# Designing a nanobody against nitrate reductase

The target is nitrate reductase from Paenibacillaceae.

Target sequence: MMNDLSVVRSLELPHGYIAAGYVRNYIWDYLHGYHTRTPLNDIDVIYYNKEELDEEVEKKLEQQLKQATGNPLWSVKNQARMHIQNGNRPYLSIQDAISYWPETATAVAITLEADNRISYVCPHGLDDMFECRVRQSPLFKDEAYYQKRVRGKQWEAIWPKLTFIGL

Starting nanobody, numbered sequentially along the chain: QVQLVESGGGLVQPGGSLRLSCAASGFTFSKRYMNWVRQPPGKGLEWVSGISPNSDKTTYADSVEGRFTIIRDNDKKMVYLQMTSLKTEDTAVYYCARYYYVEGEVDLDHEGQGTQVTVSS

The two are predicted to dock like this:
């Protein structure tokens, strides 16, 4: 965790964070007493820059992270442009962007400050994450997609303490 | 209810042409990225093409670029795939799909039955 956060900080991204499943899965592994992290599909780096929306910038940053770490799982996305992908209004900030993510426990981002403190963005709080609750985010309105996504993930096989709301 | 209804498939000879259609309902079609994906016999889904909400960006898999054209009509809530110079390798069930950005990746959400394209001599 600290190594990944340090590498991302070195990019000096505008409002740069690691988010989503990276954070959520770490906490659920901890709460299940796992001593080895469960596998990740990706490492989600997000930032917010209205002044530079070219997707090629994101691809270059991804390659830098992959080359620097030898890890192919890095993803880099500028949230200032991602509203188009989901049919939302333009986002105002990182907090605004992630507030629309499908689950409250997924809508979390972390960053390493210059003094090595960890800062969090959690527009729906952390209660559902720490209490092992899977809940649709209040601002994510596509209930059918939420249900299909969560059923398909089969998270209960990895984290049996999870409780599922709205299924 | 979200619905995506594919049509226009059929049997064609190599080098032939087909135009696939997808009728969409139950969501704000004009605000969504739309895609075609296909499932060849005995294989998993593969992405074919995508189109932005206002048609200003189109993308294609390397295997179809130059032969396939994706088009949308927001007034009619339709997505089309114009296929030319068809090859036996294009044989598959074709689906249209919505684009979701979730956890740093694109999730292609397809709902329909698909339409069969068979390219054979």
């Amino acid at each position: 965790m600290m190594n990944d956060l340090s590498v991302v900080r070195s990019l000096e991204l505008p409002h740069g964070y690691i988010a989503a499943g990276y954070v959520r899965n770490y906490i659920w592994d901890y709460l299940h007493g796992y001593h080895t992290r469960t596998p990740l599909n990706d490492i989600d780096v997000i930032y917010y820059n209205k002044e530079e929306l070219d997707e090629e910038v994101e691809k270059k940053l991804e390659q830098q992270l992959k080359q620097a770490t030898g890890n192919p799982l890095w993803s880099v996305k500028n949230q200032a442009r991602m509203h188009i992908q989901n049919g939302n209004r333009p986002y105002l900030s990182i907090q605004d962007a992630i507030s629309y993510w499908p689950e409250t426990a997924t809508a979390v981002a972390i960053t390493l400050e210059a003094d090595n403190r960890i800062s969090y963005v959690c527009p729906h709080g952390l209660d559902d994450m720490f209490e092992c609750r899977v809940r649709q985010s209040p601002l994510f309105k596509d209930e059918a997609y939420y249900q299909k996504r969560v059923r398909g993930k089969q998270w209960e096989a990895i984290w049996p303490k999870l409780t599922f709301i709205g299924l | 209810q979200v619905q995506l209804v594919e049509s226009g498939g059929g049997l064609v000879q190599p080098g032939g042409s087909l135009r696939l259609s997808c009728a969409a309902s139950g969501f704000t079609f004009s605000k969504r990225y739309m895609n075609w994906v296909r499932q060849p016999p005995g294989k998993g889904l593969e992405w074919v093409s995508g189109i932005s909400p206002n048609s200003d960006k189109t993308t294609y898999a390397d295997s179809v670029e130059g032969r396939f054209t994706i088009i949308r009509d927001n007034d009619k809530k339709m997505v089309y795939l114009q296929m030319t110079s068809l090859k036996t390798e294009d044989t598959a069930v074709y689906y249209c799909a919505r684009y979701y950005y979730v956890e740093g990746e694109v999730d292609l959400d397809h709902e329909g039955q698909g339409t069969q394209v068979t390219v054979s001599s």

All structures and binding outcomes here are computational predictions, and none has been measured.

## CDR3 and the edge of CDR1

What happens when the binder receives G104Q? Computed binding goes down, so the starting sequence remains the working design. The backbone of binder Gly104 hydrogen-bonds to target Asp44 and Ser75, and a side chain may hinder so close an approach. The mutant cannot be placed reliably, which leaves its contacts unknown.

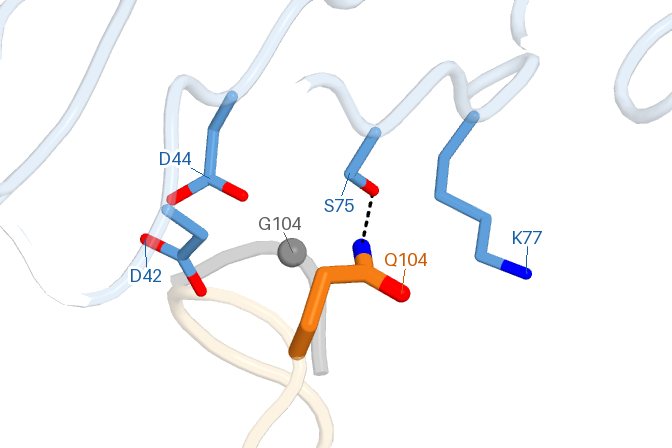
G104Q beside target Asp42, Asp44, Ser75 and Lys77, with the old residue in gray, the new in orange and the target's in blue. Dashes in these pictures mark polar contacts in a single prediction; the text follows the consensus of the predictions, so the two can differ.

How does the binder fare with K31Q+Y99L? The pair is predicted to be helpful and enters the working design. Binder Lys31 grazes target Ile84 and Gly87, while Gln31 grazes only Gly87. Leu99 rests against target Gln85 as the tyrosine does, and binder Tyr101 loses its hydrogen bond to target Gln79. These contacts do not explain the gain.

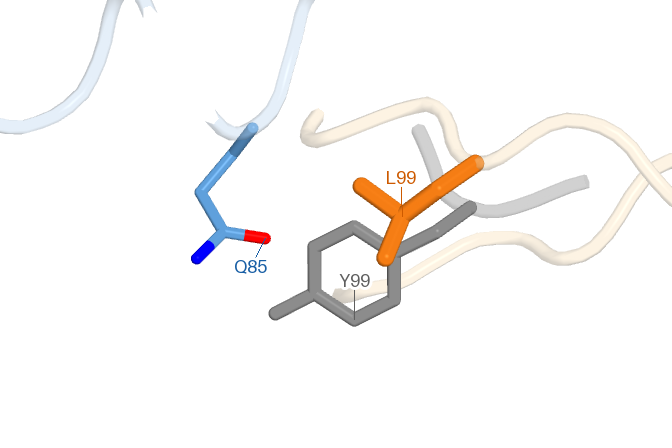
Y99L next to target Gln85.

What does Q31I+L108I do? Computed binding goes up sharply, and both mutations are kept. Binder Ile31 settles against target Gly87, whose exposed backbone may suit a nonpolar neighbor, and the backbone of Ile108 gains a hydrogen bond to target Lys148. Binder Tyr100 also trades its hydrogen bond to target Asp142 for one to the backbone of the target's own Tyr100, and now meets target Asn86 and Pro102. Better seating of this ring may matter, though neither mutation can be credited alone.

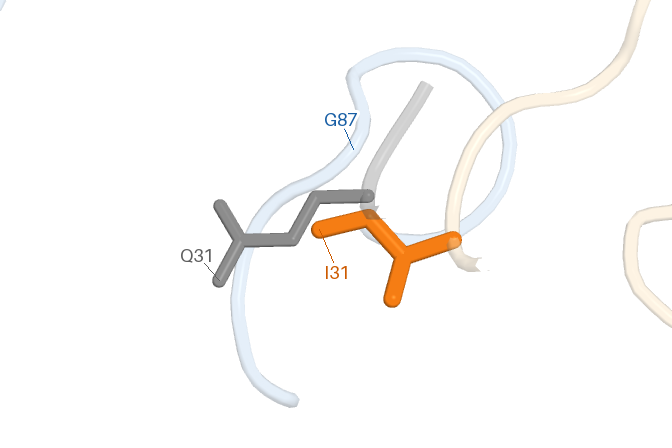
Q31I next to target Gly87.

On this background, what follows from G104Q+D109G? The step is predicted to be very harmful and is dropped. Binder Gln104 reaches target Asp44, Ser75 and Lys77, but Gly109 gives up the aspartate's contact with target Tyr145. Binder Tyr100 also loses target Pro102 and its bond to the target backbone. The glutamine's new contacts apparently cannot make up for these losses.

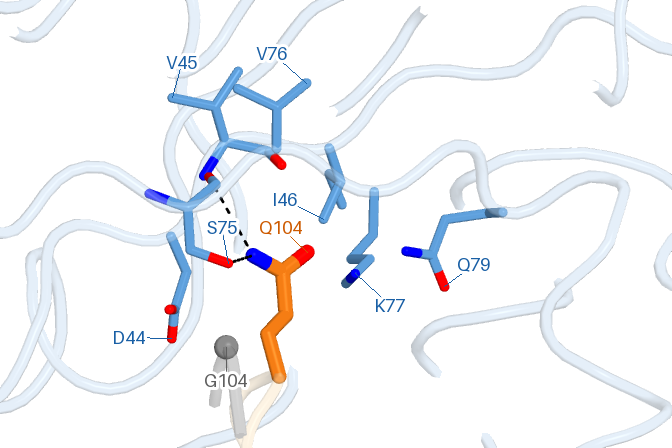
G104Q among target Asp44, Ile46, Ser75, Lys77 and Gln79.

Does L99T change anything? Yes, computed binding goes up, and Thr99 joins the working design. Both leucine and threonine only brush target Gln85. Binder Tyr33 gains contact with that glutamine, while binder Tyr101 loses a hydrogen bond to target Asp44. A smaller, more polar residue at 99 may leave its neighbors more room to settle.

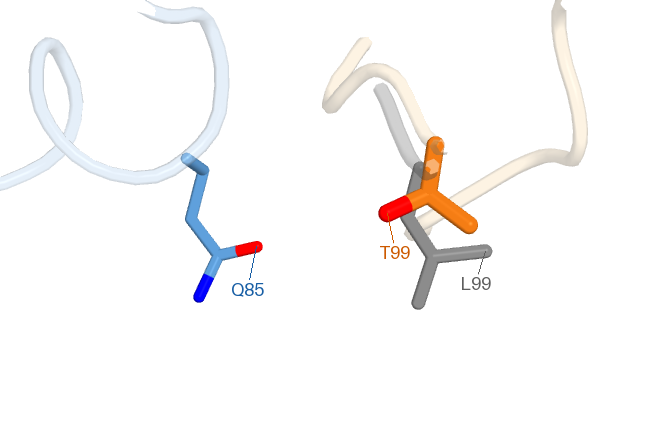
L99T near target Gln85.

## CDR1 and the stem of CDR3

What is the effect of R32L+I108M? Computed binding falls steeply, so neither mutation is kept. Binder Leu32 preserves the arginine's contact with target Asn86 and adds Gly87, while Met108 loses the isoleucine's light touch on target Tyr145 and Lys148. The cost may be indirect, since binder Tyr100 parts from target Pro102 and binder Val102 from target Trp101.

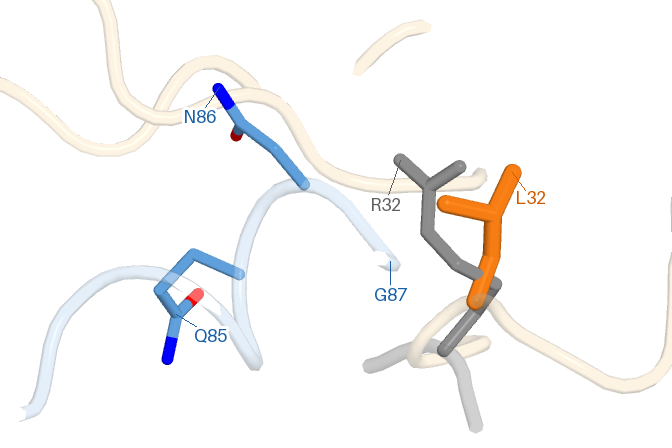
R32L alongside target Gln85, Asn86 and Gly87.

How does Y33Q+D109G compare with the working design? It is predicted to be very harmful and is set aside. The ring of binder Tyr33 lies against target Ile84 and Gln85, whereas Gln33 hydrogen-bonds to them, backbone to backbone in the case of Ile84. Gly109 loses target Tyr145, and binder Tyr100 slips from target Asn86 and Pro102. New hydrogen bonds do not seem to replace the lost packing, but this step cannot separate the two mutations.

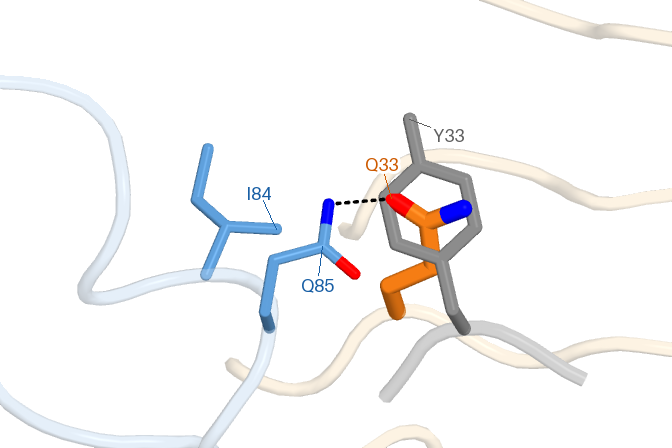
Y33Q beside target Ile84 and Gln85.

## The middle of CDR3

What comes of Y100A+D109V? Computed binding goes down a long way, and the working design stands. Binder Tyr100 spans target Asn86, Pro102, Phe140 and Tyr145 and hydrogen-bonds to the backbone of target Tyr100. Alanine retains only Tyr145. Binder Val109 still touches Tyr145 as the aspartate does, so the missing ring is the likelier cause, although it is not tested alone.

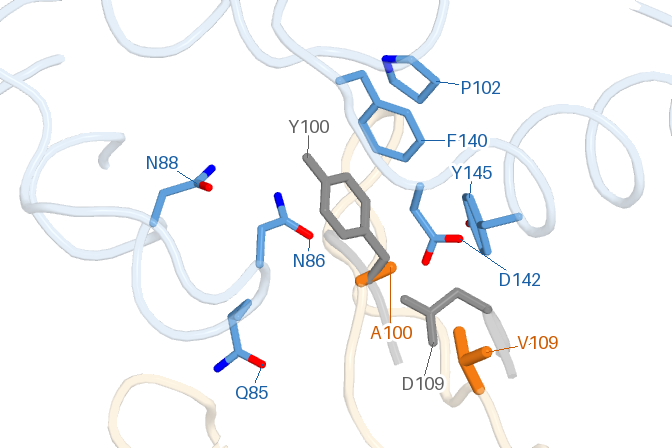
Y100A+D109V with target Asn86, Pro102, Phe140, Asp142 and Tyr145.

And Y100P+V102I? This pair is predicted to be very harmful and is discarded. No dependable model of the complex emerges. Proline removes the aromatic ring and constrains the loop's backbone, while isoleucine adds bulk where binder Val102 already fits against target Trp101, Pro102 and Arg149. Either could disturb the fit.

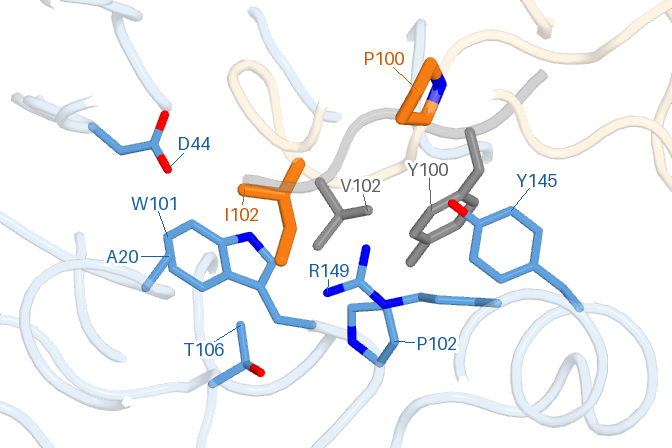
Y100P+V102I near target Trp101, Pro102, Tyr145 and Arg149.

Where does Y101I+G104E lead? It brings a large drop in computed binding and is not carried forward. Binder Ile101 keeps target Met82, Gln85 and Asn86, but lacks the tyrosine's contact with Lys77 and its hydrogen bond to Gln79. Binder Glu104 puts a carboxylate close to that of target Asp44. Shorter reach at 101 and charge repulsion at 104 are both plausible costs.

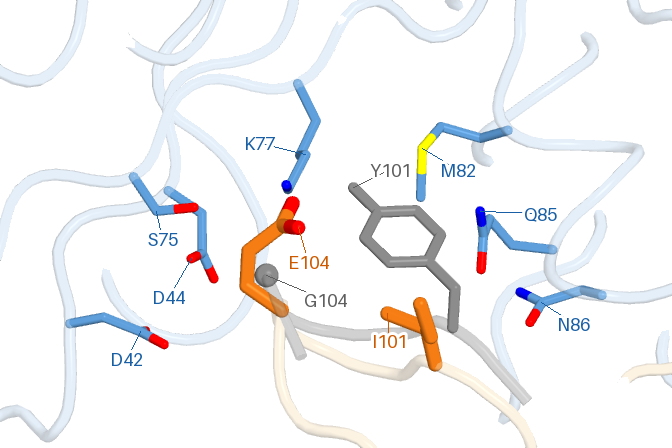
Y101I+G104E with target Asp44, Ser75, Lys77, Met82, Gln85 and Asn86.

How does the design respond to Y33H+Y100E? Computed binding goes down greatly, so both tyrosines stay. The modelled arrangement is too uncertain to supply new contacts. Histidine offers target Ile84 and Gln85 a smaller ring, and glutamate would bring a charge to the largely nonpolar surface of target Pro102, Phe140 and Tyr145, which probably suits it poorly.

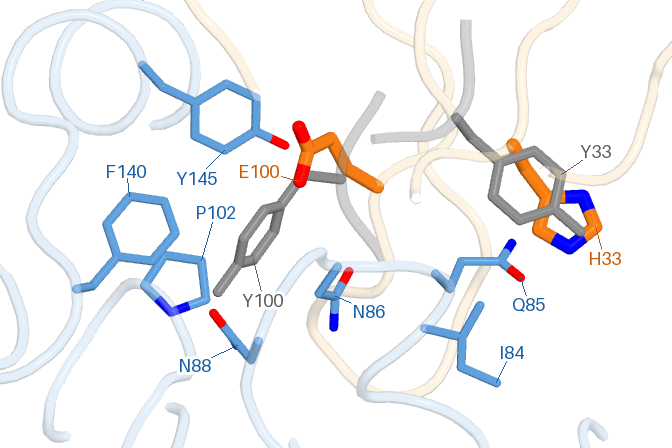
Y33H+Y100E with target Ile84, Gln85, Pro102, Phe140 and Tyr145.

What about T99L+Y100K? It is predicted to be very harmful, and the working design is unchanged. Again the binder cannot be positioned with confidence. Returning to Leu99 undoes an earlier gain, but the larger loss here suggests that Lys100 adds a cost of its own. A flexible, charged chain is probably a poor substitute for a flat ring.

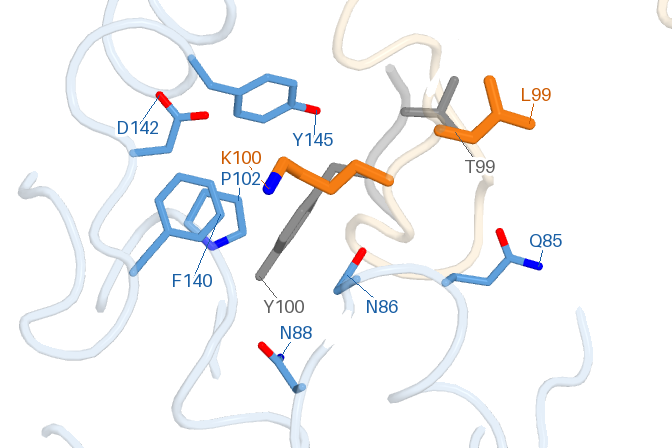
T99L+Y100K near target Gln85, Asn86, Pro102, Phe140 and Tyr145.

## Charged and polar positions across the interface

Which way does H110R move computed binding? It goes down, and histidine is retained. Binder His110 lies against target Asp142 and hydrogen-bonds to it. Arginine might be expected to pair with that acid, but it only makes a backbone hydrogen bond to target Lys148. Binder Tyr100 meanwhile shifts from target Pro102 toward Asp142. Fit seems to count for more here than opposite charge.

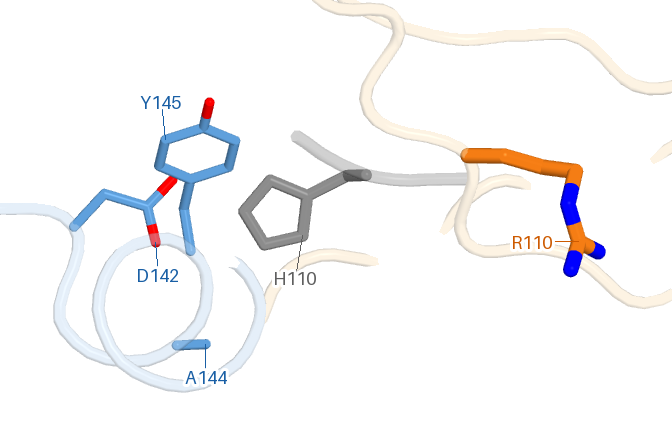
H110R beside target Asp142, Ala144 and Tyr145.

What happens with E103R+D107T? Computed binding drops heavily, and the pair is rejected. Binder Glu103 forms salt bridges with target Arg24, Arg149 and Lys153 and hydrogen-bonds to the backbone of Gly21, while binder Asp107 hydrogen-bonds to target Tyr145. The mutant has no trustworthy placement, but that positive cluster would probably repel arginine. Thr107 may add to the loss.

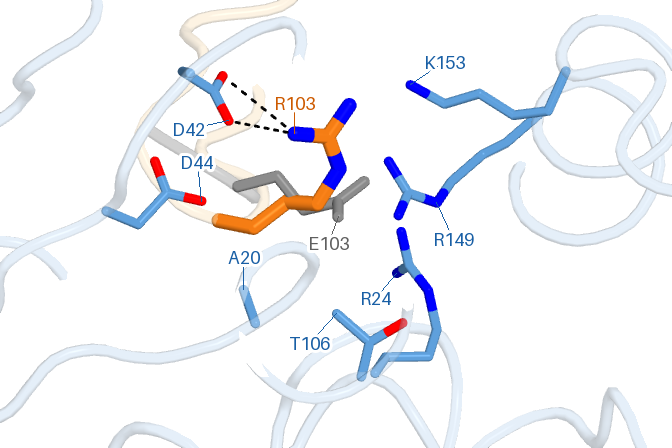
E103R among target Ala20, Arg24, Thr106, Arg149 and Lys153.

How does K57R+D109Y turn out? The step is predicted to be harmful and is left behind. Although Arg57 keeps the positive charge, it loses the salt bridge from binder Lys57 to target Glu55. Binder Tyr109 leans on target Tyr145 and Lys148, yet binder Tyr100 and Val102 lose target Pro102 and Trp101, respectively. Extra contact at the edge may come at the center's expense.

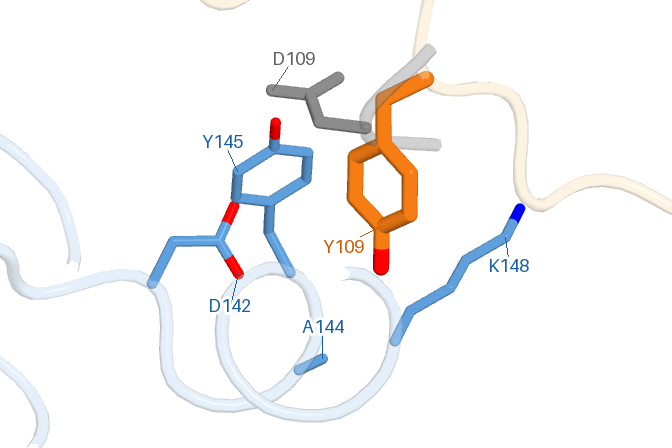
D109Y next to target Asp142, Ala144, Tyr145 and Lys148.

What results from Y100N+H110Y? A large fall in computed binding follows, and neither mutation is adopted. Binder Tyr110 reproduces the histidine's contacts with target Asp142. Asn100, however, holds only target Asn86, losing Pro102, Phe140, Tyr145 and the bond to the target backbone. That points to position 100, where a short amide seems unable to cover the surface that tyrosine does.

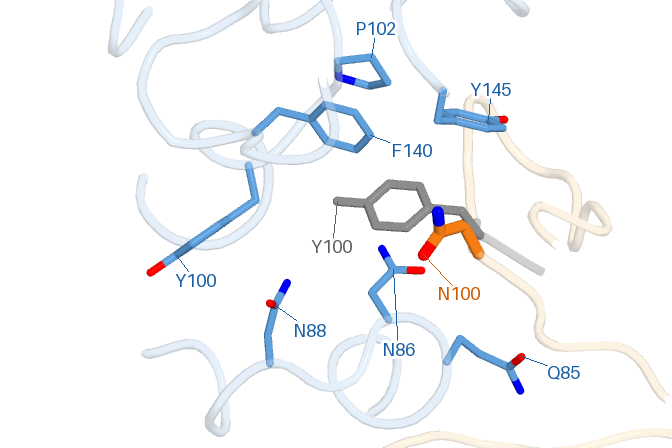
Y100N with target Asn86, Tyr100, Pro102, Phe140 and Tyr145.

Does R32Q+K57F make a difference? It is predicted to be harmful, so the working design stays as it is. Binder Arg32 rests on target Asn86, whereas the shorter glutamine only skims that region. Phe57 cannot form a salt bridge with target Glu55 and finds no lasting contact. Either loss could contribute.

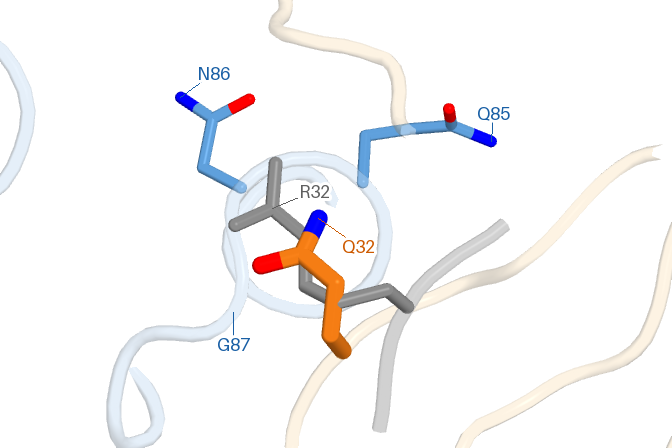
R32Q near target Gln85, Asn86 and Gly87.

What does D109G do on its own? Computed binding goes down sharply, and aspartate stays. Binder Asp109 sits near the like charge of target Asp142, but it also lies against Tyr145. Glycine makes no stable contact, and binder Tyr100 loses target Asn86 and its bond to the target backbone, perhaps because the loop becomes more flexible. This mutation could account for much of the loss in the earlier pairs containing it, so Y33Q itself remains hard to judge.

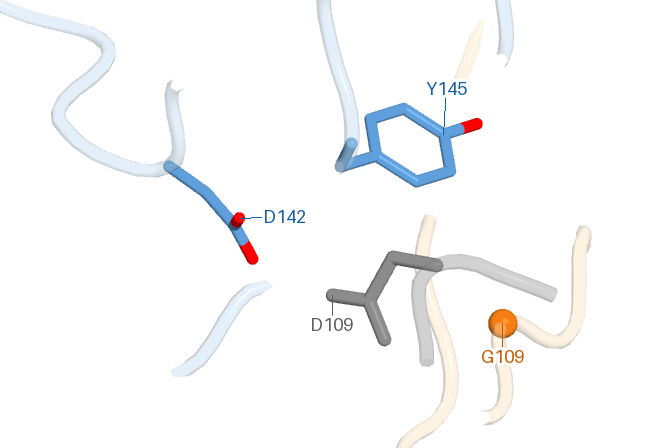
D109G beside target Asp142 and Tyr145.

## The interface as a whole

The best design is the working design reached with L99T. It carries K31I+Y99T+L108I relative to the start, its computed binding is far higher, and its interface is predicted with confidence.

Final sequence: QVQLVESGGGLVQPGGSLRLSCAASGFTFSIRYMNWVRQPPGKGLEWVSGISPNSDKTTYADSVEGRFTIIRDNDKKMVYLQMTSLKTEDTAVYYCARTYYVEGEVDIDHEGQGTQVTVSS

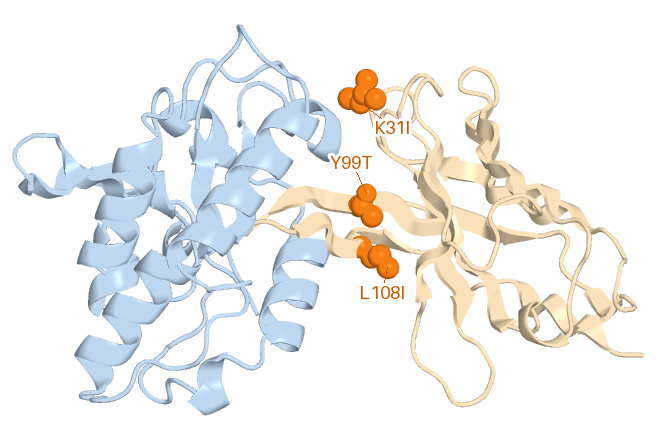
The final complex, with the target in pale blue, the binder in pale orange and the side chains that differ from the start as orange spheres.

The predictions favor a binder whose CDR3 carries the interface. Tyr100 supplies a ring for target Pro102, Phe140 and Tyr145 and a hydroxyl for the target backbone. Binder Tyr101 reaches target Lys77, Gln79 and Met82, compact Val102 fits against target Trp101 and Pro102, and acidic Glu103 meets target Arg24, Arg149 and Lys153. The evidence for these positions comes from contacts and paired mutations. Single mutations support binder Gly104 over glutamine, Asp109 over glycine and His110 over arginine.

Around this center, the predictions favor small, polar threonine at binder position 99 and, tested together, isoleucines at 31 and 108. They also lean toward keeping binder Arg32 and Tyr33 against target Ile84 to Asn86, and binder Lys57 opposite target Glu55.

They disfavor removing the ring at binder position 100, placing a positive charge at 103, adding a long or acidic side chain at 104, and putting glycine at 109. New contacts at the edge are not expected to help if they draw binder Tyr100 away from target Pro102 and the nearby backbone.